The starting design is a 64-residue minibinder of three helices, modelled against a bacterial transcriptional regulator of the ArsR family.

Target sequence: MNQAHAAEVFRALSVPNRMHILMLLKAKGPLPVKTIAETLELTSPAVSQHLKVLRQAGLVQAERQGYFVPYAVDDHALSDCCGMLVHMCAHPGHHGKTSECACKTEAERLFHRRERLLSELHRIETELEAFREQGE

Starting design: SSDIEIVLEFSRWLLINNFGFSEEEADKLLAELKKLYEEGKPKNSEELMRAFFKLLREEKEKRQ

The two are predicted to dock like this:
């Protein structure tokens, strides 16, 4: 999954109405737009748009049955996406910016690695200095 | 229910259904998430979900 897709998945999961839709679909099985809208007290156009976002992120699928188009959670995809987000969004850095949650670039990864190594070097140098002061 | 309550409920749901937490384990992690929200650090649902995934990563690392 690339950075743009990971950002799309995170954005899809981070909206309260879409969280409700996912929990409802998981609890009640495949449901059409009208039933979801009535249950959650949302308009059908609003639910349809939320389902579009969830479907584009790969989190739900339409199960057409003639005139009826119920939607269901893709359980395997949900687990995979959430597992991936744990690794990608859990390390945004403590910068306070939401855009940094999506994915790290190679340059950002190298910057963070460099800073970590410099910190370790400083710690080692401090320990060596303390050792010299105690009688080499 | 408010947006924060929905995020907490969804986070709990994910922990139990997708990550295999017991109810007690999930409630413990949710208490940490709620504390962060009360301290004013995450200010919306997106920031709260980001904090959730960070805490989950840290918890999974402790269990390895």
């Amino acid at each position: 999954m690339n950075q743009a897709h990971a950002a799309e998945v995170f954005r899809a999961l981070s909206v309260p109405n879409r969280m409700h839709i996912l929990m409802l679909l998981k609890a009640k099985g495949p449901l059409p737009v009208k039933t979801i809208a009535e249950t959650l007290e949302l308009t059908s156009p609003a639910v349809s748009q939320h389902l579009k976002v969830l479907r584009q992120a790969g989190l739900v699928q339409a199960e057409r049955q003639g005139y009826f188009v119920p939607y269901a959670v893709d359980d395997h995809a949900l687990s995979d996406c959430c597992g991936m987000l744990v690794h990608m969004c859990a390390h945004p850095g403590h910068h306070g910016k939401t855009s940094e949650c999506a994915c790290k670039t190679e340059a950002e990864r190298l910057f963070h690695r460099r800073e970590r190594l410099l910190s370790e070097l400083h710690r080692i140098e401090t320990e060596l200095e303390a050792f010299r002061e105690q009688g080499e | 229910s408010s947006d924060i309550e929905i995020v907490l409920e969804f986070s709990r749901w994910l922990l139990i259904n997708n990550f295999g937490f017991s109810e007690e384990e999930a409630d413990k992690l949710l208490a940490e998430l709620k504390k962060l929200y009360e301290e004013g650090k995450p200010k919306n649902s997106e920031e709260l979900m980001r904090a959730f995934f960070k805490l989950l990563r840290e918890e999974k690392e402790k269990r390895q």

All structures and binding outcomes here are computed, and none is measured.

Helices 1 and 3 of the binder face the target. On helix 1, Phe10 sits among the target's Leu13, Met19, Leu22 and Met23, with binder Ile6 and Trp13 on either side. On helix 3, Met49 and Phe53 cover a neighbouring surface that includes the target's own Phe10, while binder Ser45 hydrogen-bonds to the backbone of target Ser14.

The first variant, R57H+K60L, leaves predicted binding about the same. On helix 3, histidine keeps the arginine's packing against target Val86 and Ala90 but lacks its hydrogen bond to His87, and position 60 only grazes Val86 with either side chain. The binder shifts and its Phe53 reaches target Cys89, so the bond may be either dispensable or compensated. The starting design remains the running best.

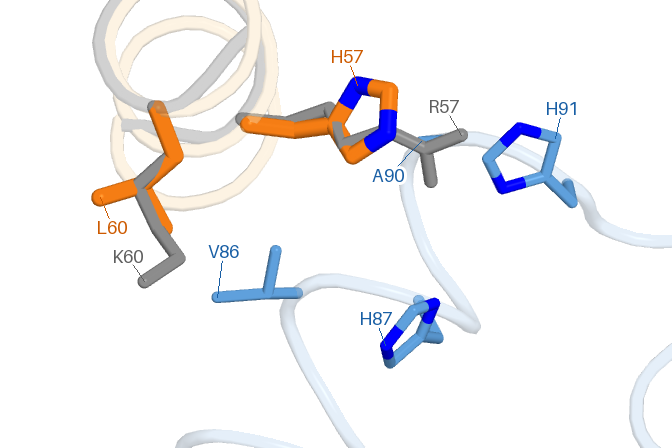
R57H+K60L near target Val86, His87, Ala90 and His91, with old side chains gray, new ones orange and target residues blue. Throughout, dashed lines are the polar contacts of just the one model drawn; the description keeps to bonds found in a majority of the models.

F10W+E46L brings a large predicted loss. Binder Phe10 had filled the leucine and methionine patch, and Glu46 on helix 3 had rested on target Phe10 and Ser14. The variant cannot be placed reliably, so its contacts are unknown. Tryptophan may be too bulky for the patch, though either change could be responsible.

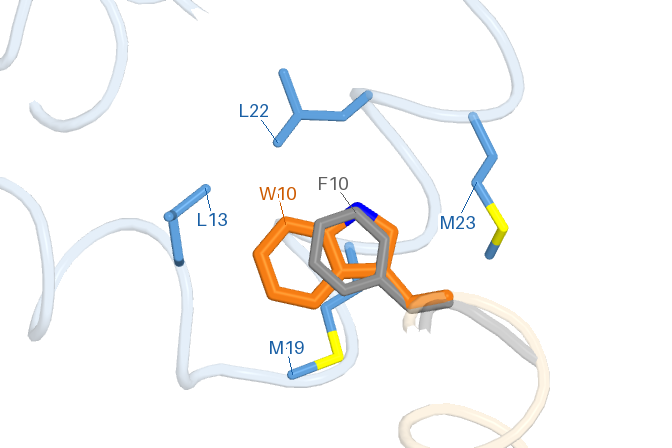
F10W laid onto the earlier pose, beside target Leu13, Met19, Leu22 and Met23.

With N18H+L36M, the prediction hardly moves. Although the pose shifts, histidine on helix 1 does much what asparagine did, lying against target Leu78 and hydrogen-bonding to Ser79, with some added packing on that serine. Position 36, on helix 2, makes no lasting contact in either form. Neither change is kept.

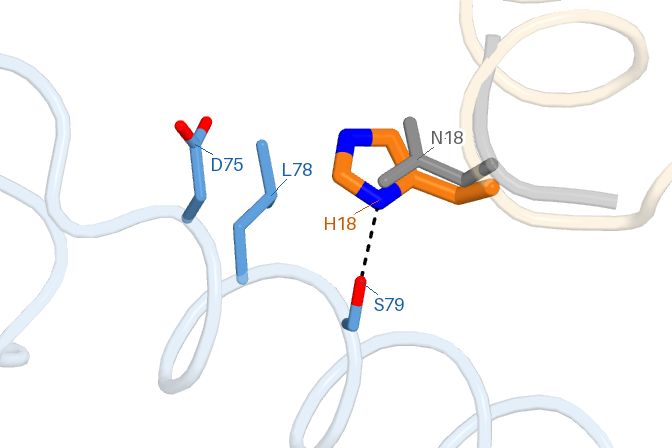
N18H beside target Asp75, Leu78 and Ser79.

A large predicted loss follows from F10L+L14F. Both changes fall on helix 1, where Phe10 occupied its hydrophobic patch and Leu14 touched target Cys82, and no dependable pose emerges. The swap preserves the binder's composition, which suggests that hydrophobicity alone is insufficient and that the location of the ring matters.

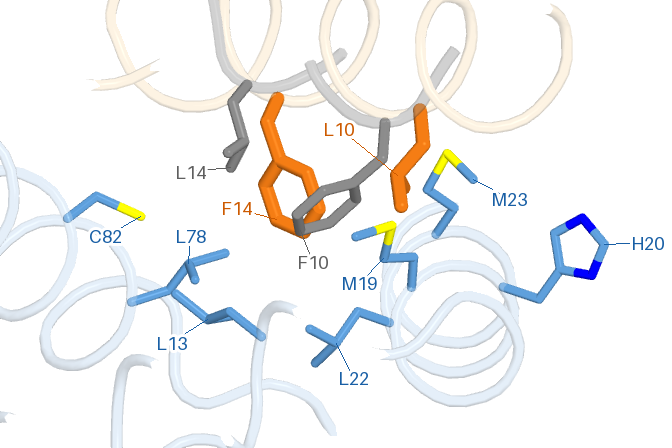
F10L+L14F laid onto the earlier pose, with target Leu13, Met19, Leu22, Met23, Leu78 and Cys82.

K54M+R57A gives a predicted gain and becomes the running best. On helix 3, Lys54 had only brushed target Ala90, whereas methionine lies against Arg109 in a shifted pose. Ala57 gives up the hydrogen bond to target His87 but keeps Val86 and Ala90 and adds Cys89. Replacing two long, charged side chains may let the helix settle against this largely nonpolar stretch, although their contributions cannot be separated.

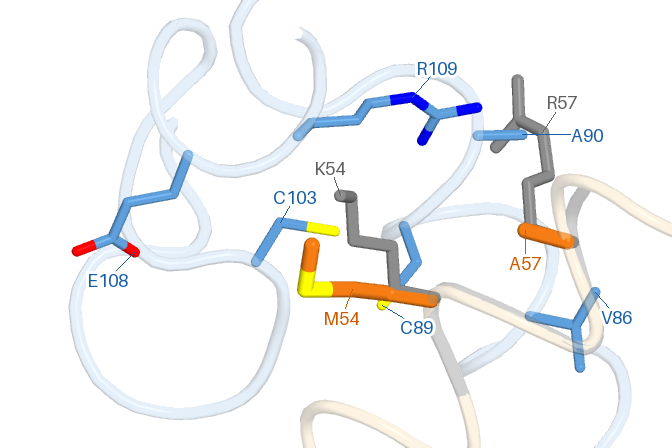
K54M+R57A near target Val86, Cys89, Ala90 and Arg109, with the old binder laid onto the new pose.

For V7L+F19Y, the result is a large predicted loss. On helix 1, Leu7 touches target Met19 as valine did. Tyr19 retains the packing on target Cys82 and Val86 and adds a hydrogen bond to the Cys82 backbone, while binder Asn18 loses its bond to Ser79. The larger side chains may disturb the helix's seating, but the contacts do not readily explain so great a loss.

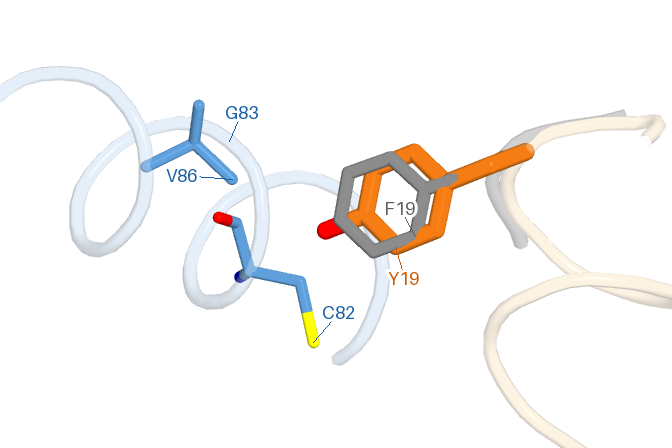
F19Y beside target Cys82, Gly83 and Val86.

W13M+N18H produces a predicted gain. Trp13 had spanned target Met23, Lys26 and Leu78, whereas methionine touches only Lys26. His18 keeps the asparagine's contacts with target Leu78 and Ser79, adds packing on Lys26 and Asp75, and hydrogen-bonds to Lys26. Since N18H made little difference in the earlier variant that retained Trp13, the slimmer methionine may give histidine room, though the helix 3 changes also differ between the two. Both changes join K54M+R57A in the running best.

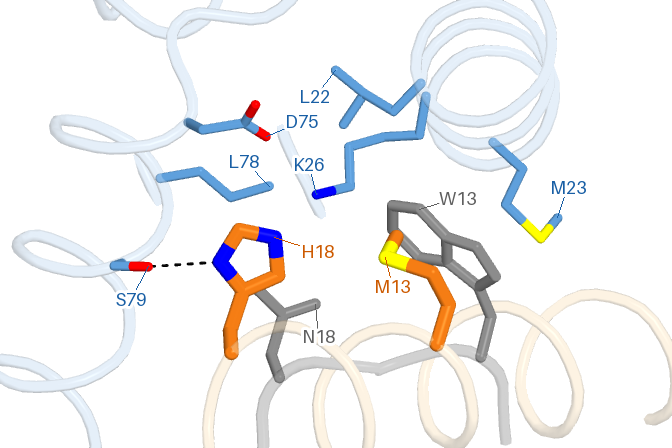
W13M+N18H with target Met23, Lys26, Asp75, Leu78 and Ser79.

E9L+F10H leads to a large predicted loss. Binder Glu9 had leaned on target Met23, next to Phe10 in its patch, and the variant finds no trustworthy placement. A smaller, more polar ring probably suits those leucines and methionines poorly, but a cost from E9L cannot be excluded.

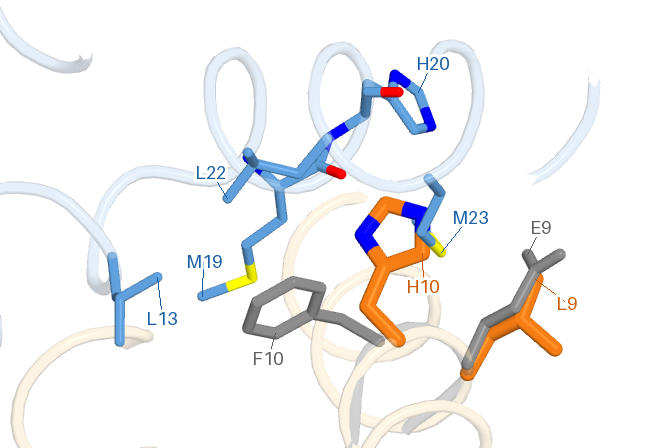
E9L+F10H laid onto the earlier pose, near target Leu13, Met19, His20, Leu22 and Met23.

L30V+R50A comes out level with the running best in the prediction and is set aside. Position 30 on helix 2 has no steady contact before or after. On helix 3, alanine still touches target Phe10, suggesting that this contact needs little of the arginine's length or charge.

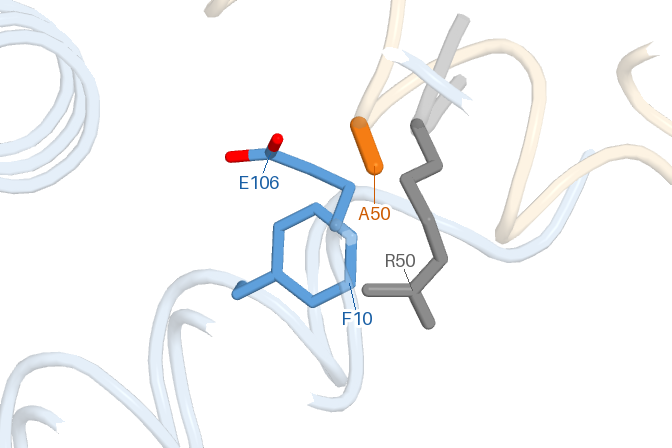
R50A near target Phe10 and Glu106.

K60Q+R63K yields neither a predicted gain nor a loss. Near the end of helix 3, glutamine skims target Val86 as lysine did, and position 63 stays out of steady contact. A salt bridge appears between binder Glu61 and target Arg113 without evident benefit, and the running best stands.

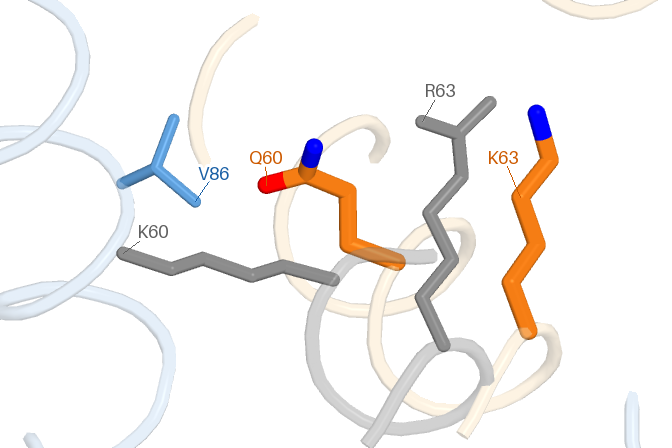
K60Q+R63K with target Val86.

After N17D+L29M, predicted binding is essentially unchanged. Asn17 on helix 1 scarcely reached target Lys26, whereas aspartate packs against it and forms a salt bridge. Binder Met13 also picks up target Met23, while position 29 on helix 2 remains off the interface. The charge pair may only repay the cost of shedding water, and the variant is not carried forward.

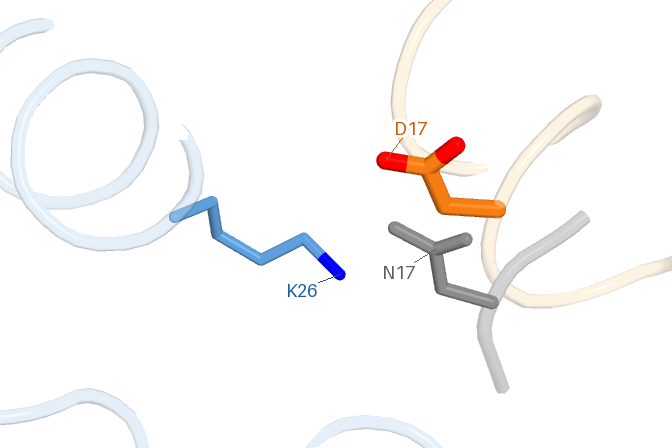
N17D beside target Lys26.

L30V+M54R makes no appreciable difference to the prediction. Position 30 again lacks a steady contact. Met54 lies against target Cys89 and Arg109 in the running best, while arginine merely brushes Cys89, and binder Glu58 loses its salt bridge to target Arg116. These contacts seem to count for little, hinting that R57A mattered more in the earlier gain. Met54 stays in place.

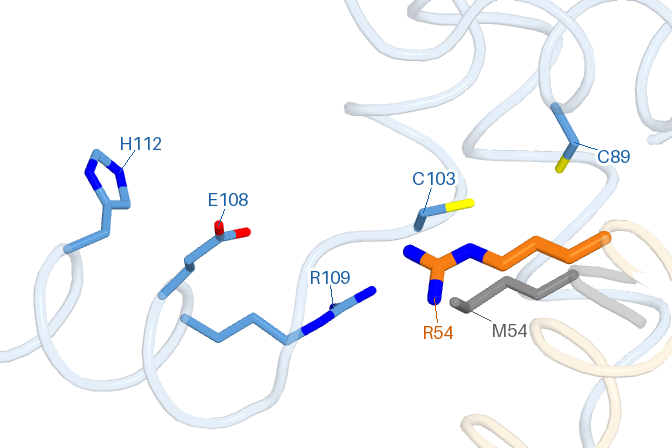
M54R among target Cys89, Cys103, Glu108, Arg109 and His112.

D3I+S45M shows a predicted loss. On helix 1, Ile3 drops the aspartate's contact with target Pro16. On helix 3, Met45 spreads over target Ser14, Val15, Pro16 and Met19 but cannot supply the serine's hydrogen bond to the backbone. Binder Ile6, Val7 and Glu46 each lose a contact, while Lys41 and Leu55 gain contacts with target Glu115 and Arg116. A bulky side chain replacing a small polar anchor may pry this end of the interface apart, though D3I could share the blame.

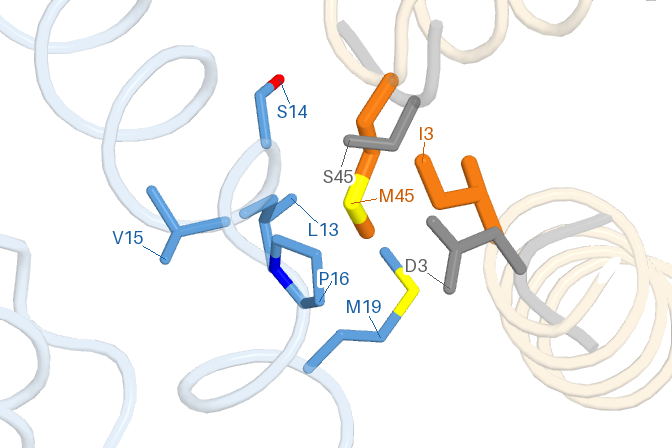
D3I+S45M with target Leu13, Ser14, Val15, Pro16 and Met19.

The prediction holds steady for E39N+K41R, which is not retained. Position 39 on helix 2 makes no lasting contact. In the following loop, arginine rests on target Phe111 just as lysine did, as might be expected of two long, positive side chains.

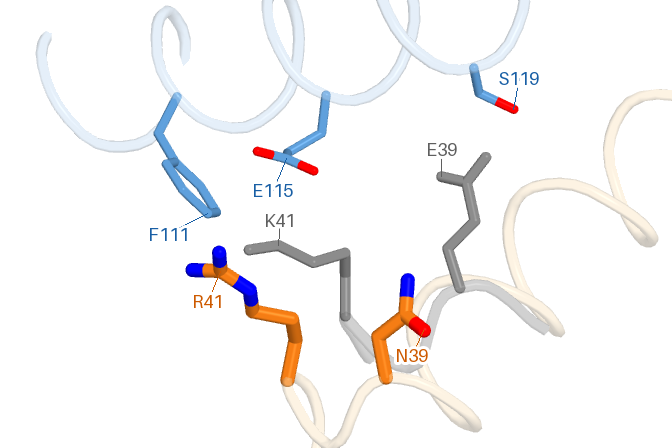
E39N+K41R near target Phe111, Glu115 and Ser119.

E9K+R50E is predicted to bind about as well as the running best and does not replace it. Both charges reverse, yet binder position 9 still touches target Met23 and position 50 still touches target Phe10. These contacts probably rely on the carbon portions of the side chains.

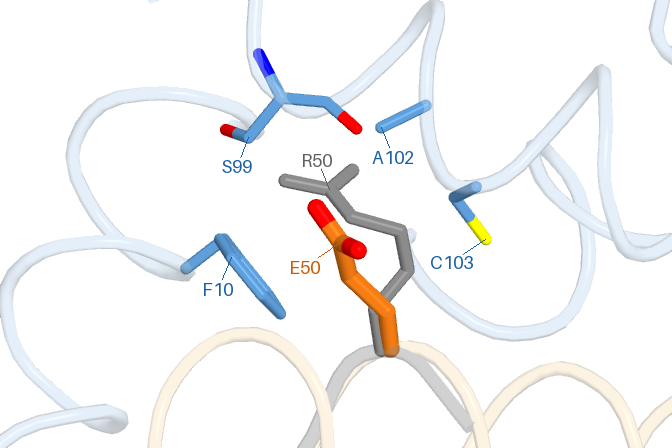
R50E near target Phe10, Ser99, Ala102 and Cys103.

F10S+R50Y incurs a large predicted loss. No reliable pose remains to show whether tyrosine keeps the arginine's contact with target Phe10. Position 50 has tolerated alanine and glutamate, so the likelier cause is serine, which is too small and polar to fill the patch held by binder Phe10. The bulk of tyrosine could still contribute.

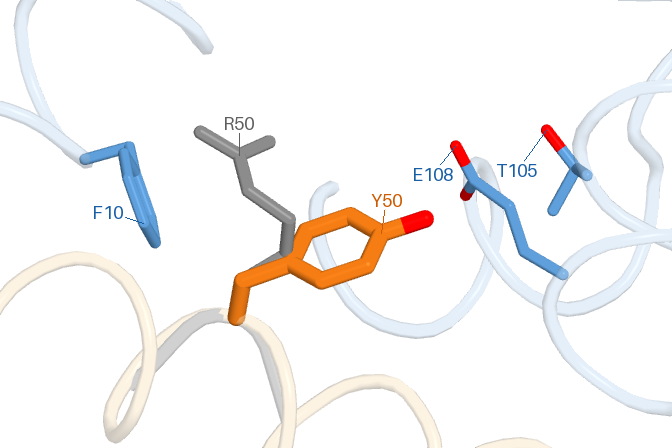
R50Y laid onto the earlier pose, near target Phe10, Thr105 and Glu108.

With F10Y+A57V comes a large predicted loss. Tyrosine meets the same target residues as phenylalanine, and valine adds target Val86 to the alanine's Cys89 and Ala90. Some contacts appear elsewhere, but binder Phe19 loses target Gly83 and binder Phe53 loses Cys82. The contacts alone do not settle the cause: a hydroxyl may be costly to bury in the nonpolar patch, or branched valine may unseat helix 3.

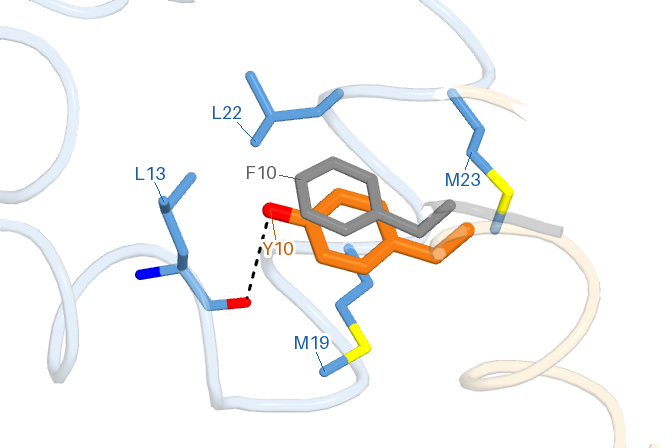
F10Y among target Leu13, Met19, Leu22 and Met23.

The best design overall carries W13M+N18H+K54M+R57A, with a predicted gain over the start and a confidently modelled interface.

Final design: SSDIEIVLEFSRMLLINHFGFSEEEADKLLAELKKLYEEGKPKNSEELMRAFFMLLAEEKEKRQ

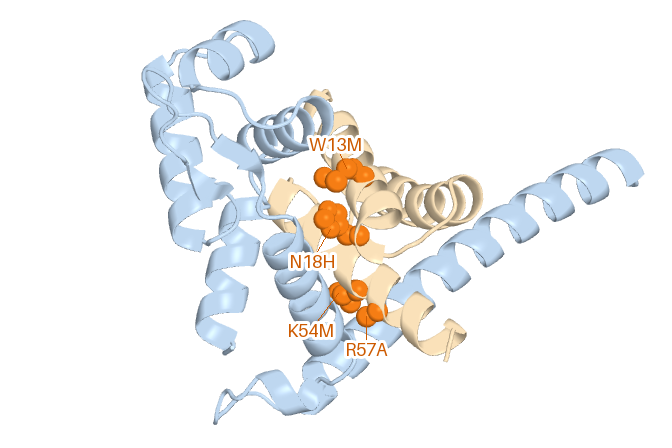
The whole final complex, with the target pale blue, the binder pale orange and side chains that differ from the start as orange spheres.

The predictions favor a binder that lays two helices across this target's hydrophobic surface. Phenylalanine is the preferred side chain at binder position 10, facing target Leu13, Met19, Leu22 and Met23. Every variant replacing it, whether with tryptophan, leucine, histidine, serine or tyrosine, suffers a large predicted loss, although each also carries a second change. Binder Ile6, Leu14, Phe19, Met49 and Phe53 complete the modelled nonpolar face.

Around that face, the predictions favor a small hydrogen-bonding serine at binder position 45, flexible methionine at 13 paired with histidine at 18 to reach target Lys26 and Ser79, and small alanine at 57 alongside methionine at the more tolerant position 54. They are largely indifferent to the charge reversals at 9 and 50, the helix 2 changes tried, and extra salt bridges at the rim. They disfavor the variants that enlarge positions 7 and 19, 14, or 45, even where new contacts appear.